# Designing a nanobody against a helix-hairpin-helix protein

The nanobody covers a largely hydrophobic surface of helices and loops, with a few charged side chains among them. That surface belongs to the target, a helix-hairpin-helix DNA-binding motif class 1 domain-containing protein, of which this sequence may be one domain.

Target: MARQELATLREQLLAVKGIGPETADSILLYALQKPVFVVDTYTKRILSRHGLIKAQADYTLLQGIFMHNLKKDVPLFKEYHALLVKLGKDFCRKQNPKCEICPLWSIKNV

Starting nanobody: QVQLQESGGGLVQAGGSLRLSCAASGSISSIVNTGWYRQAPGKQRELLASIFLGIFPKYADSVKDRFTISRDNAKNTVYLQINSLKPEDTAVYYCNSREYRSSGRFYSYWGQGTQVTVSS

Backbone model:
Amino acid sequence: MARQELATLREQLLAVKGIGPETADSILLYALQKPVFVVDTYTKRILSRHGLIKAQADYTLLQGIFMHNLKKDVPLFKEYHALLVKLGKDFCRKQNPKCEICPLWSIKNV
Amino acid sequence: QVQLQESGGGLVQAGGSLRLSCAASGSISSIVNTGWYRQAPGKQRELLASIFLGIFPKYADSVKDRFTISRDNAKNTVYLQINSLKPEDTAVYYCNSREYRSSGRFYSYWGQGTQVTVSS
């Protein structure tokens, strides 16, 4: 029931011209308090640069990995999304990444 | 602050298996990565495996076929399953957790270590 209601809301949002999956899921998570994980460019960049996903992984695949492995919990999804944004802004930047001081996997941090 | 406690080490014959545990306590919601390291006598500490957000494992090439890292979210415990053990796997095994806070600071926490000894 609630899962069907979420899927219906998401379909309605995606039907709006100019709204893609990331925007639709951001509205669902932050505005409508629905437990759906948001995948953005920061998340894709972090995971791709660390070899944790293939470069061609699509939005649905990545979202599914998070939602299958985490408790379906709105506060948790907001916290992880915000953390990934912050990591991407502060360390795994598009240009001039700060890999040497990144808190993620580092072989040189022994 | 975060406290880490390793367990599960011991003496095992070559070809055997162990499961190491890294139990985390304290304020653990900001932990972004947990890794397993080892240090043999006279060697530098080496990174074996890590698990980002408890979801995305990564392995050093030397162990990727024999070691598996995982997290039990309910127990806040990260495991390292070490299979097909060889005498060269003999070392002290450490876990490390990294915390990243919204303030832009990060912290690193180490456990005390657990000895793994593999006899031939």
């Amino acid at each position: 029931m609630a899962r069907q209601e979420l899927a219906t809301l998401r379909e309605q949002l995606l039907a709006v011209k100019g709204i893609g999956p990331e925007t639709a899921d951001s509205i669902l998570l932050y505005a409508l308090q629905k437990p759906v994980f948001v995948v953005d460019t920061y998340t894709k960049r972090i995971l791709s640069r660390h070899g944790l996903i293939k470069a061609q992984a699509d939005y649905t695949l990545l979202q599914g990995i998070f939602m299958h492995n985490l408790k379906k919990d709105v506060p948790l999804f907001k916290e992880y999304h915000a953390l990934l944004v912050k990591l991407g802004k502060d360390f795994c930047r598009k240009q001039n990444p700060k890999c040497e001081i990144c808190p993620l996997w580092s072989i040189k941090n022994v | 602050q975060v406290q880490l406690q390793e367990s599960g080490g011991g003496l095992v014959q070559a070809g055997g298996s162990l499961r190491l545990s890294c139990a985390a306590s304290g304020s653990i919601s900001s932990i972004v990565n947990t890794g397993w390291y080892r240090q043999a006598p006279g060697k530098q500490r080496e990174l074996l495996a890590s698990i980002f957000l408890g979801i995305f494992p990564k392995y050093a090439d030397s162990v990727k076929d024999r070691f598996t890292i995982s997290r039990d979210n309910a127990k806040n415990t990260v495991y390292l399953q070490i299979n097909s053990l060889k005498p060269e796997d003999t070392a002290v095994y450490y876990c490390n957790s990294r915390e990243y806070r919204s303030s832009g600071r990060f912290y690193s926490y180490w456990g005390q270590g657990t000895q793994v000894t593999v006899s031939s």

Every structure and binding outcome here is computed rather than measured. Residues are numbered sequentially along each chain, not by an antibody scheme.

Of the nanobody's three binding loops, CDR2 initially covers a patch around target Leu47, Phe66 and Leu84, CDR1 meets target Leu83, and CDR3 reaches target Asp90, Phe91 and Pro103.

## Mutant 1

Problem: How is S29A/L53R/P57A predicted to fare against the starting design?

Solution: About equally, so the starting design stays. In CDR2, Arg53 trades leucine's contact with target Leu84 for Leu83 and forms a backbone hydrogen bond to target Tyr80. Binder Ala29 and Ala57 only graze the surface. Binder Phe52 loses some contacts while new ones form at target Ser106, so gains and losses may cancel.

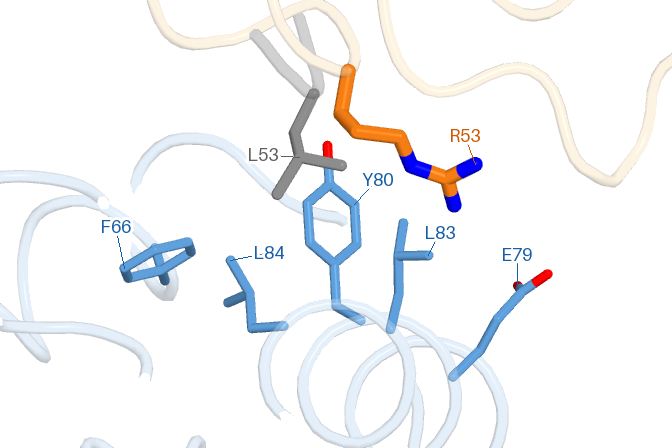
L53R beside target Tyr80, Leu83 and Leu84, with the old side chain gray, the new one orange and target residues blue. Each close-up shows one of several predicted models, with close polar atoms joined by dashes; the description keeps to bonds found in a majority of the models.

## Mutant 2

Problem: How does S30G/F52Q/R105Y change predicted affinity?

Solution: It raises it, and this becomes the best design so far. In CDR2, Phe52 lay in a hydrophobic cluster including target Ile46, Leu47 and Leu84, whereas Gln52 lies against target Trp105. Binder positions 30 and 105 make no steady contact before or after. That points to the glutamine, although this mutant alone cannot separate the three mutations.

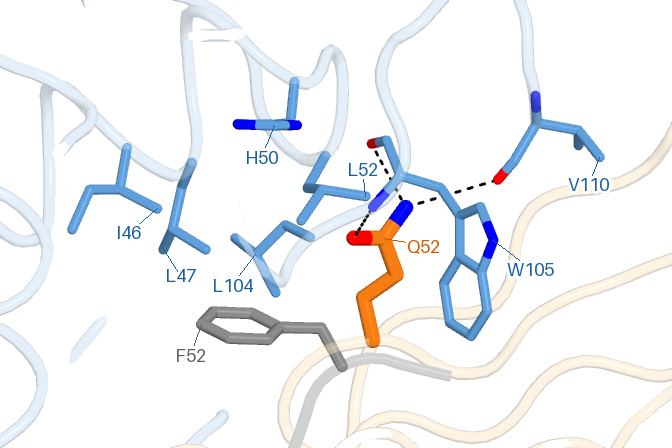
F52Q with target Ile46, Leu47, Leu104 and Trp105.

## Mutant 3

Problem: Is N33A predicted to give a better binder?

Solution: Yes, and it is carried forward. In CDR1, Asn33 only brushed target Pro103 and Leu104. Ala33 rests against target Trp105, as does the binder's framework residue Tyr37. A small nonpolar side chain plausibly lets the large indole ring settle against the nanobody.

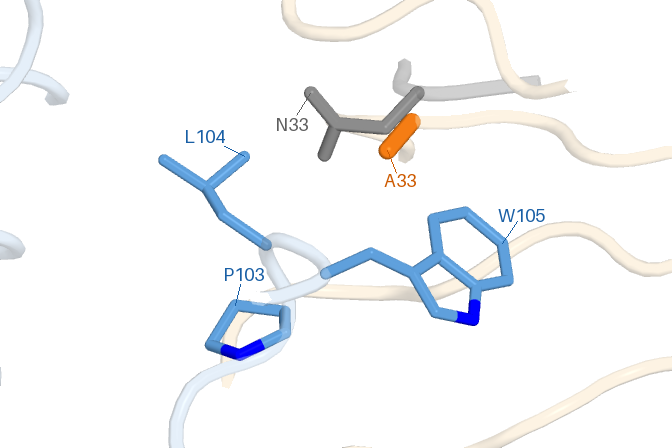
N33A with target Pro103, Leu104 and Trp105.

## Mutant 4

Problem: Does F106R improve predicted binding, or is it a liability?

Solution: Neither; it is about neutral and is not kept. In CDR3, Phe106 covered target Ile101, Cys102 and Pro103, while arginine holds only Ile101. Its long aliphatic stem may replace enough of the ring's packing.

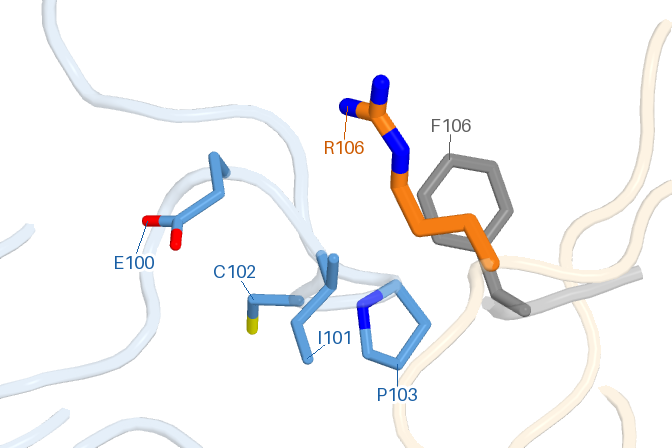
F106R with target Ile101, Cys102 and Pro103.

## Mutant 5

Problem: Does V32A disrupt the modelled association?

Solution: Yes, it weakens it, so valine stays. In CDR1, Val32 bridged target Leu83, Pro103 and Leu104, but the shorter alanine only skims the leucines. Binder Tyr100 also loses its hydrogen bond to target Asp90. New contacts from binder Phe106 apparently fail to compensate in this sequence.

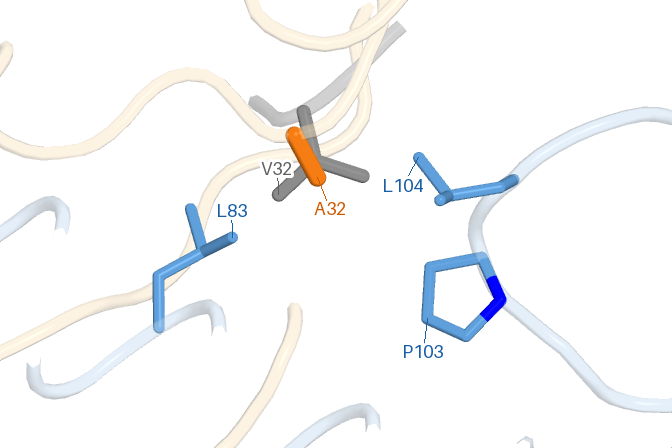
V32A with target Leu83, Pro103 and Leu104.

## Mutant 6

Problem: How is G104Y expected to fare against the best design so far?

Solution: About equally, and it is set aside. Gly104 in CDR3 lightly touched target Phe91 and Ile101, and even tyrosine only grazes Ile101. The added ring seems to find little to grip.

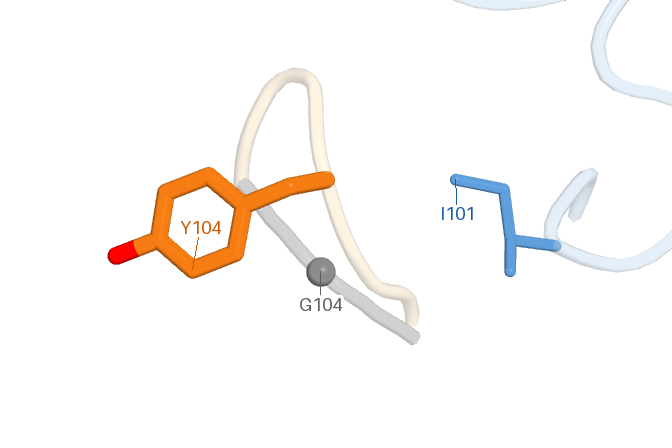
G104Y with target Ile101.

## Mutant 7

Problem: What does S102G do to predicted affinity?

Solution: It probably leaves it unchanged, so the best design so far stands. Ser102 in CDR3 was only loosely near target Asp90, and glycine is similarly loose beside target Lys86 and Asp90. The serine hydroxyl appears dispensable.

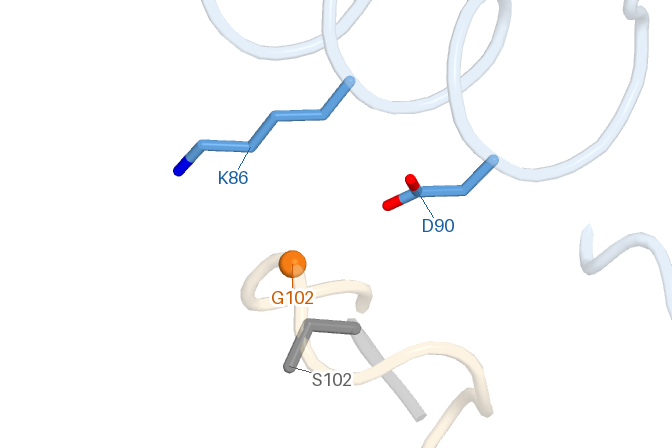
S102G with target Lys86 and Asp90.

## Mutant 8

Problem: Is T34D/E99K/Y100T predicted to be the better binder?

Solution: No, it is predicted worse and is dropped. Tyr100 in CDR3 spanned target Leu83, Lys86, Leu87 and Phe91 and hydrogen-bonded to Asp90. Threonine reaches only Leu83. Binder positions 34 and 99 have little contact either way, so the missing ring is the likeliest cause, though the altered charges could contribute.

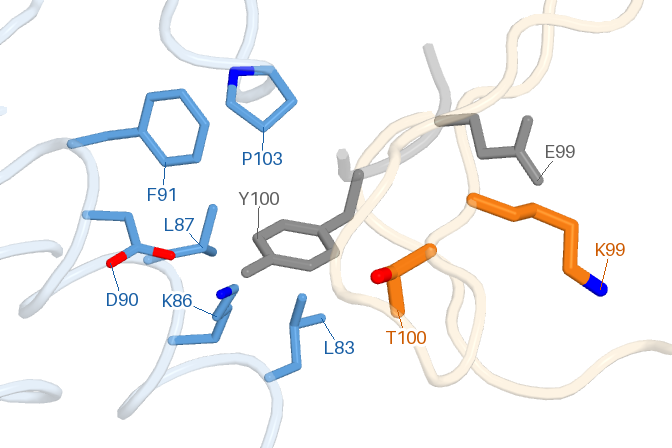
Y100T and E99K with target Leu83, Asp90, Phe91 and Pro103.

## Mutant 9

Problem: Does Y59P/Y100K/Y105L help computed binding, or is it a liability?

Solution: It is a liability and is not kept. Binder Lys100 retains target Leu83 and Lys86 but, despite its positive charge, makes no bond to Asp90. Binder Leu105 loses target Ile101, and Pro59 in CDR2 has no steady contact. The nanobody shifts and loses contacts with target Trp105, so no single mutation can be blamed.

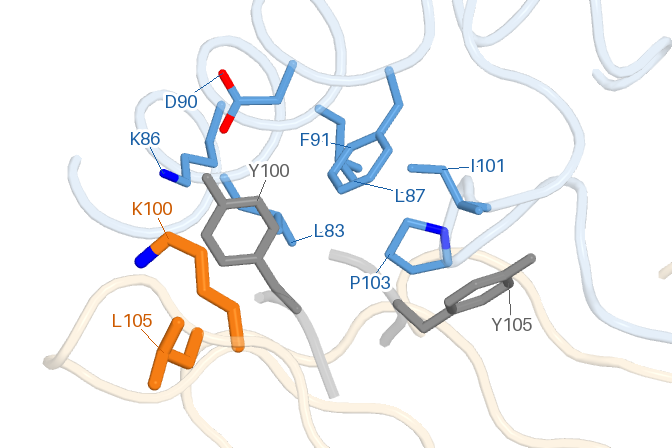
Y100K and Y105L with target Lys86, Asp90, Phe91 and Ile101.

## Mutant 10

Problem: Is A33R/G35Q/S102R predicted to disrupt association?

Solution: Yes, severely, and it is discarded. Ala33 and Gly35 in CDR1 sat beside target Trp105. Now binder Arg33 bonds to the backbone of target Ser106, the pose moves, and framework Tyr37 and Leu47 lose the tryptophan. Binder Gln35 and Arg102 make only glancing contacts. Larger CDR1 side chains probably crowd the space the indole occupied.

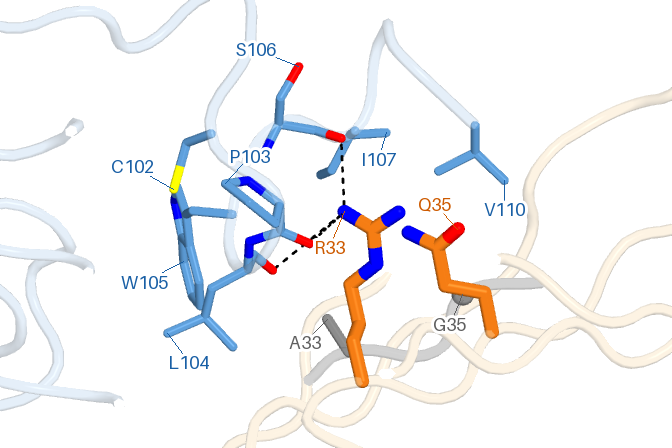
A33R and G35Q with target Trp105, Ser106 and Val110.

## Mutant 11

Problem: How does F56L compare with the best design so far in the predictions?

Solution: It fares far worse, so phenylalanine stays. Phe56 in CDR2 contacted target Leu47, Leu52, Ile65 and Phe66, whereas leucine reaches only Leu47 and Leu52. Hydrophobicity alone seems insufficient, since this patch apparently needs the breadth of the ring.

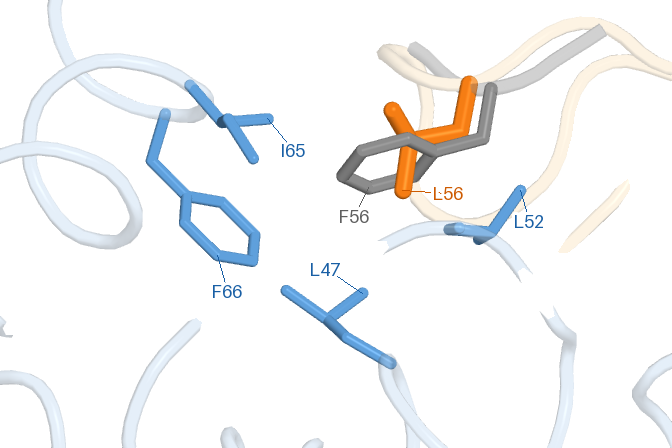
F56L with target Leu47, Leu52, Ile65 and Phe66.

## Mutant 12

Problem: How does Q52L/R98L/G104F change expected affinity?

Solution: It probably lowers it, and the mutant is dropped. Binder Gln52 and Arg98 hydrogen-bonded to the backbones of target Trp105 and Pro103, respectively. Leucine side chains cannot do this, and both lose contact with Trp105 as the pose changes. Binder Phe104 merely brushes target Lys86. A looser hold on the tryptophan's loop is a plausible cause.

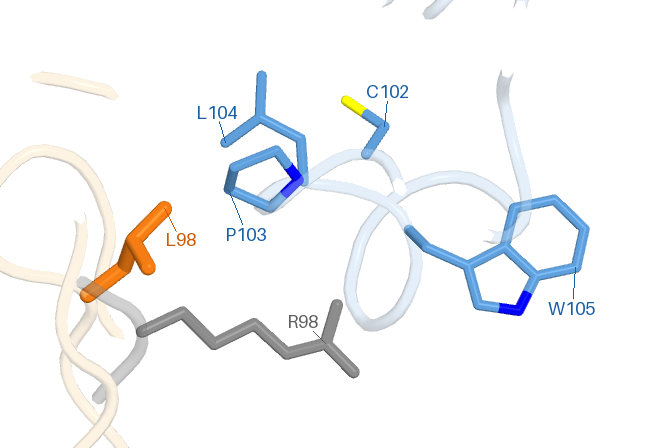
R98L with target Pro103, Leu104 and Trp105.

## Mutant 13

Problem: Is G35N/L53N/S102V predicted to bind better?

Solution: No, far worse, and it is discarded. No reliable binding arrangement emerges, so new contacts cannot explain the result. Previously, binder Leu53 lay against target Leu84 and Leu104, while binder Gly35 and Ser102 bordered target Trp105 and Asp90, respectively. Polarity at 53 or bulk at 35 might be responsible.

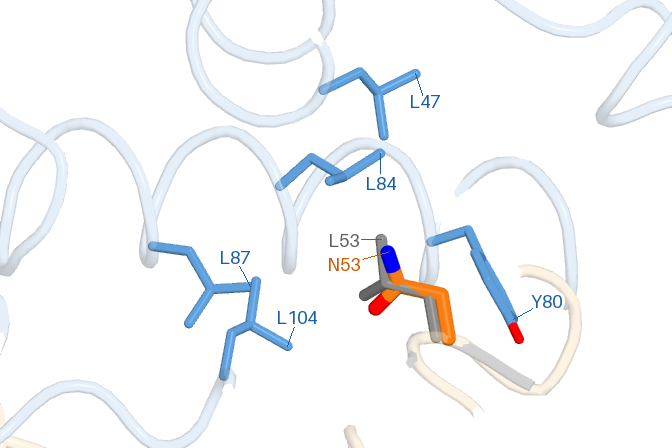
L53N laid onto the earlier design's pose, with target Tyr80, Leu84 and Leu104.

## Mutant 14

Problem: Is L53Q/R98K/G104S an asset or a liability for predicted binding?

Solution: It is a large liability and is not kept. Binder Gln53 preserves the backbone bond to target Tyr80 but loses Leu104. Binder Lys98 still meets target Pro103, without arginine's hydrogen bond or its contact with Trp105. Binder Ser104 remains peripheral. Binder Ala33 and Tyr37 also lose the tryptophan, suggesting that the mutations together undo its seat.

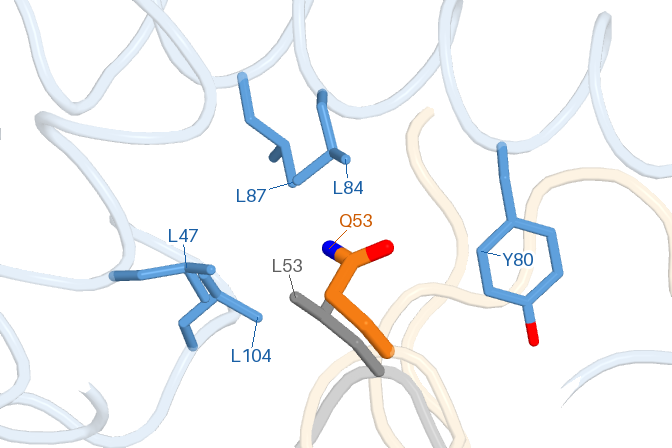
L53Q with target Tyr80, Leu84 and Leu104.

## Mutant 15

Problem: Does I55R/Y59A/F106Y disrupt the computed association?

Solution: Yes, greatly, so it is dropped. Ile55 in CDR2 fitted against target Phe66, Asn69 and Leu70, while arginine meets only target Ile65. Binder Tyr106 keeps phenylalanine's contacts, and binder position 59 stays marginal. A charge on this mostly nonpolar patch is the leading suspect, though it is not tested alone.

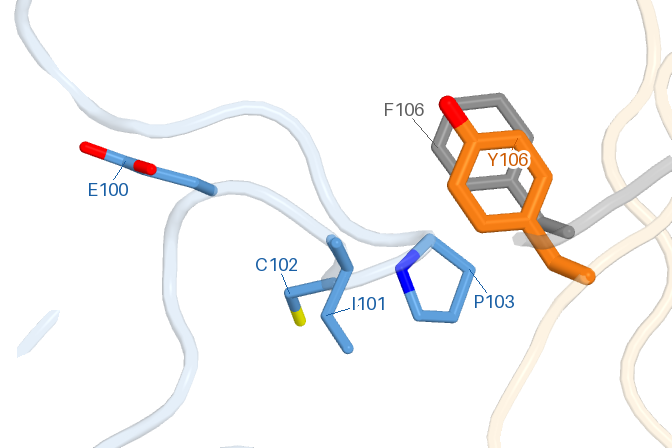
F106Y with target Ile101, Cys102 and Pro103.

## Mutant 16

Problem: How is Q52F predicted to fare against the best design so far?

Solution: It fares worse, so glutamine stays. The restored binder Phe52 returns to the cluster around target Ile46, Leu47 and Leu84, giving up both packing and a backbone hydrogen bond with target Trp105. This reversal isolates position 52 and suggests that engaging the tryptophan is worth more here than broader hydrophobic contact.

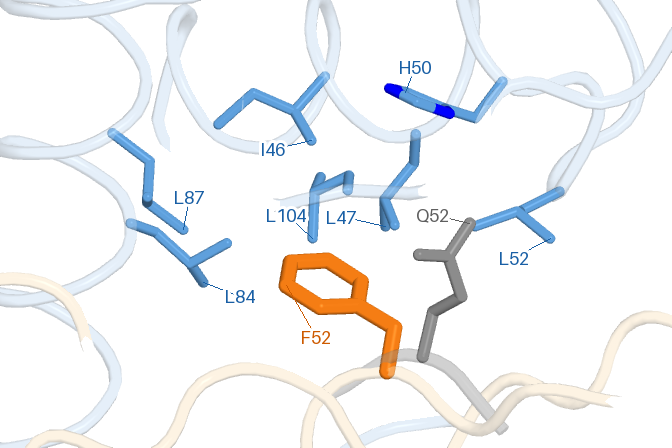
Q52F with target Ile46, Leu47, Leu84, Leu87 and Leu104.

## Mutant 17

Problem: What does V32A/E99R/S102G do to predicted affinity?

Solution: It raises it, and all three mutations are kept. Binder Ala32 retains only target Pro103, Arg99 has no steady contact, and Gly102 skims target Asp90 and Phe91. Binder Arg98 even loses its hydrogen bond, so the contacts do not explain the gain. Alone, V32A is unfavorable and S102G neutral, which implicates either the charge reversal at 99 or the combination.

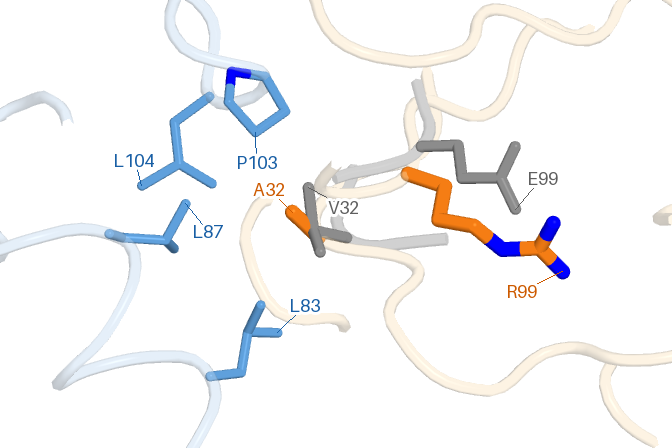
V32A and E99R with target Leu83, Leu87, Pro103 and Leu104.

## What the target wants

The best design overall is mutant 17, which carries S30G/V32A/N33A/F52Q/E99R/S102G/R105Y relative to the start. It is predicted to bind far better than the starting nanobody, with a confidently modelled interface.

Final nanobody: QVQLQESGGGLVQAGGSLRLSCAASGSISGIAATGWYRQAPGKQRELLASIQLGIFPKYADSVKDRFTISRDNAKNTVYLQINSLKPEDTAVYYCNSRRYRGSGYFYSYWGQGTQVTVSS

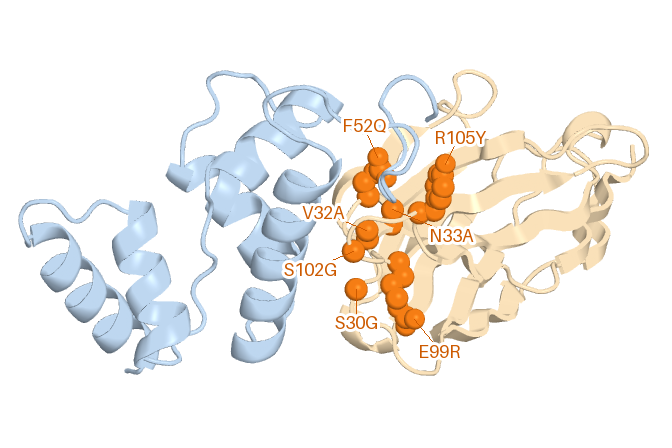
The final complex, with the target pale blue, the binder pale orange and side chains that differ from the start as orange spheres.

The predictions favor a binder that surrounds target Trp105. That means a small Ala33, a hydrogen-bonding Gln52, and support from binder Tyr37, Leu47 and Arg98. On the neighboring helices, they favor hydrophobic Leu53 and Ile55 and aromatic Phe56 in CDR2. In CDR3, Tyr100 supplies both a ring for packing and a hydrogen bond to target Asp90. Single mutations support the choices at binder positions 33, 52 and 56, while the rest are inferred from contacts and combined changes.

Binder positions 102, 104 and 106 tolerate the single substitutions tried, and the effect of alanine at 32 appears to depend on the surrounding sequence. The predictions disfavor shrinking binder Phe56, along with combinations that add bulk at 33 and 35, put polar side chains at 53 or 55, or replace Arg98 or Tyr100.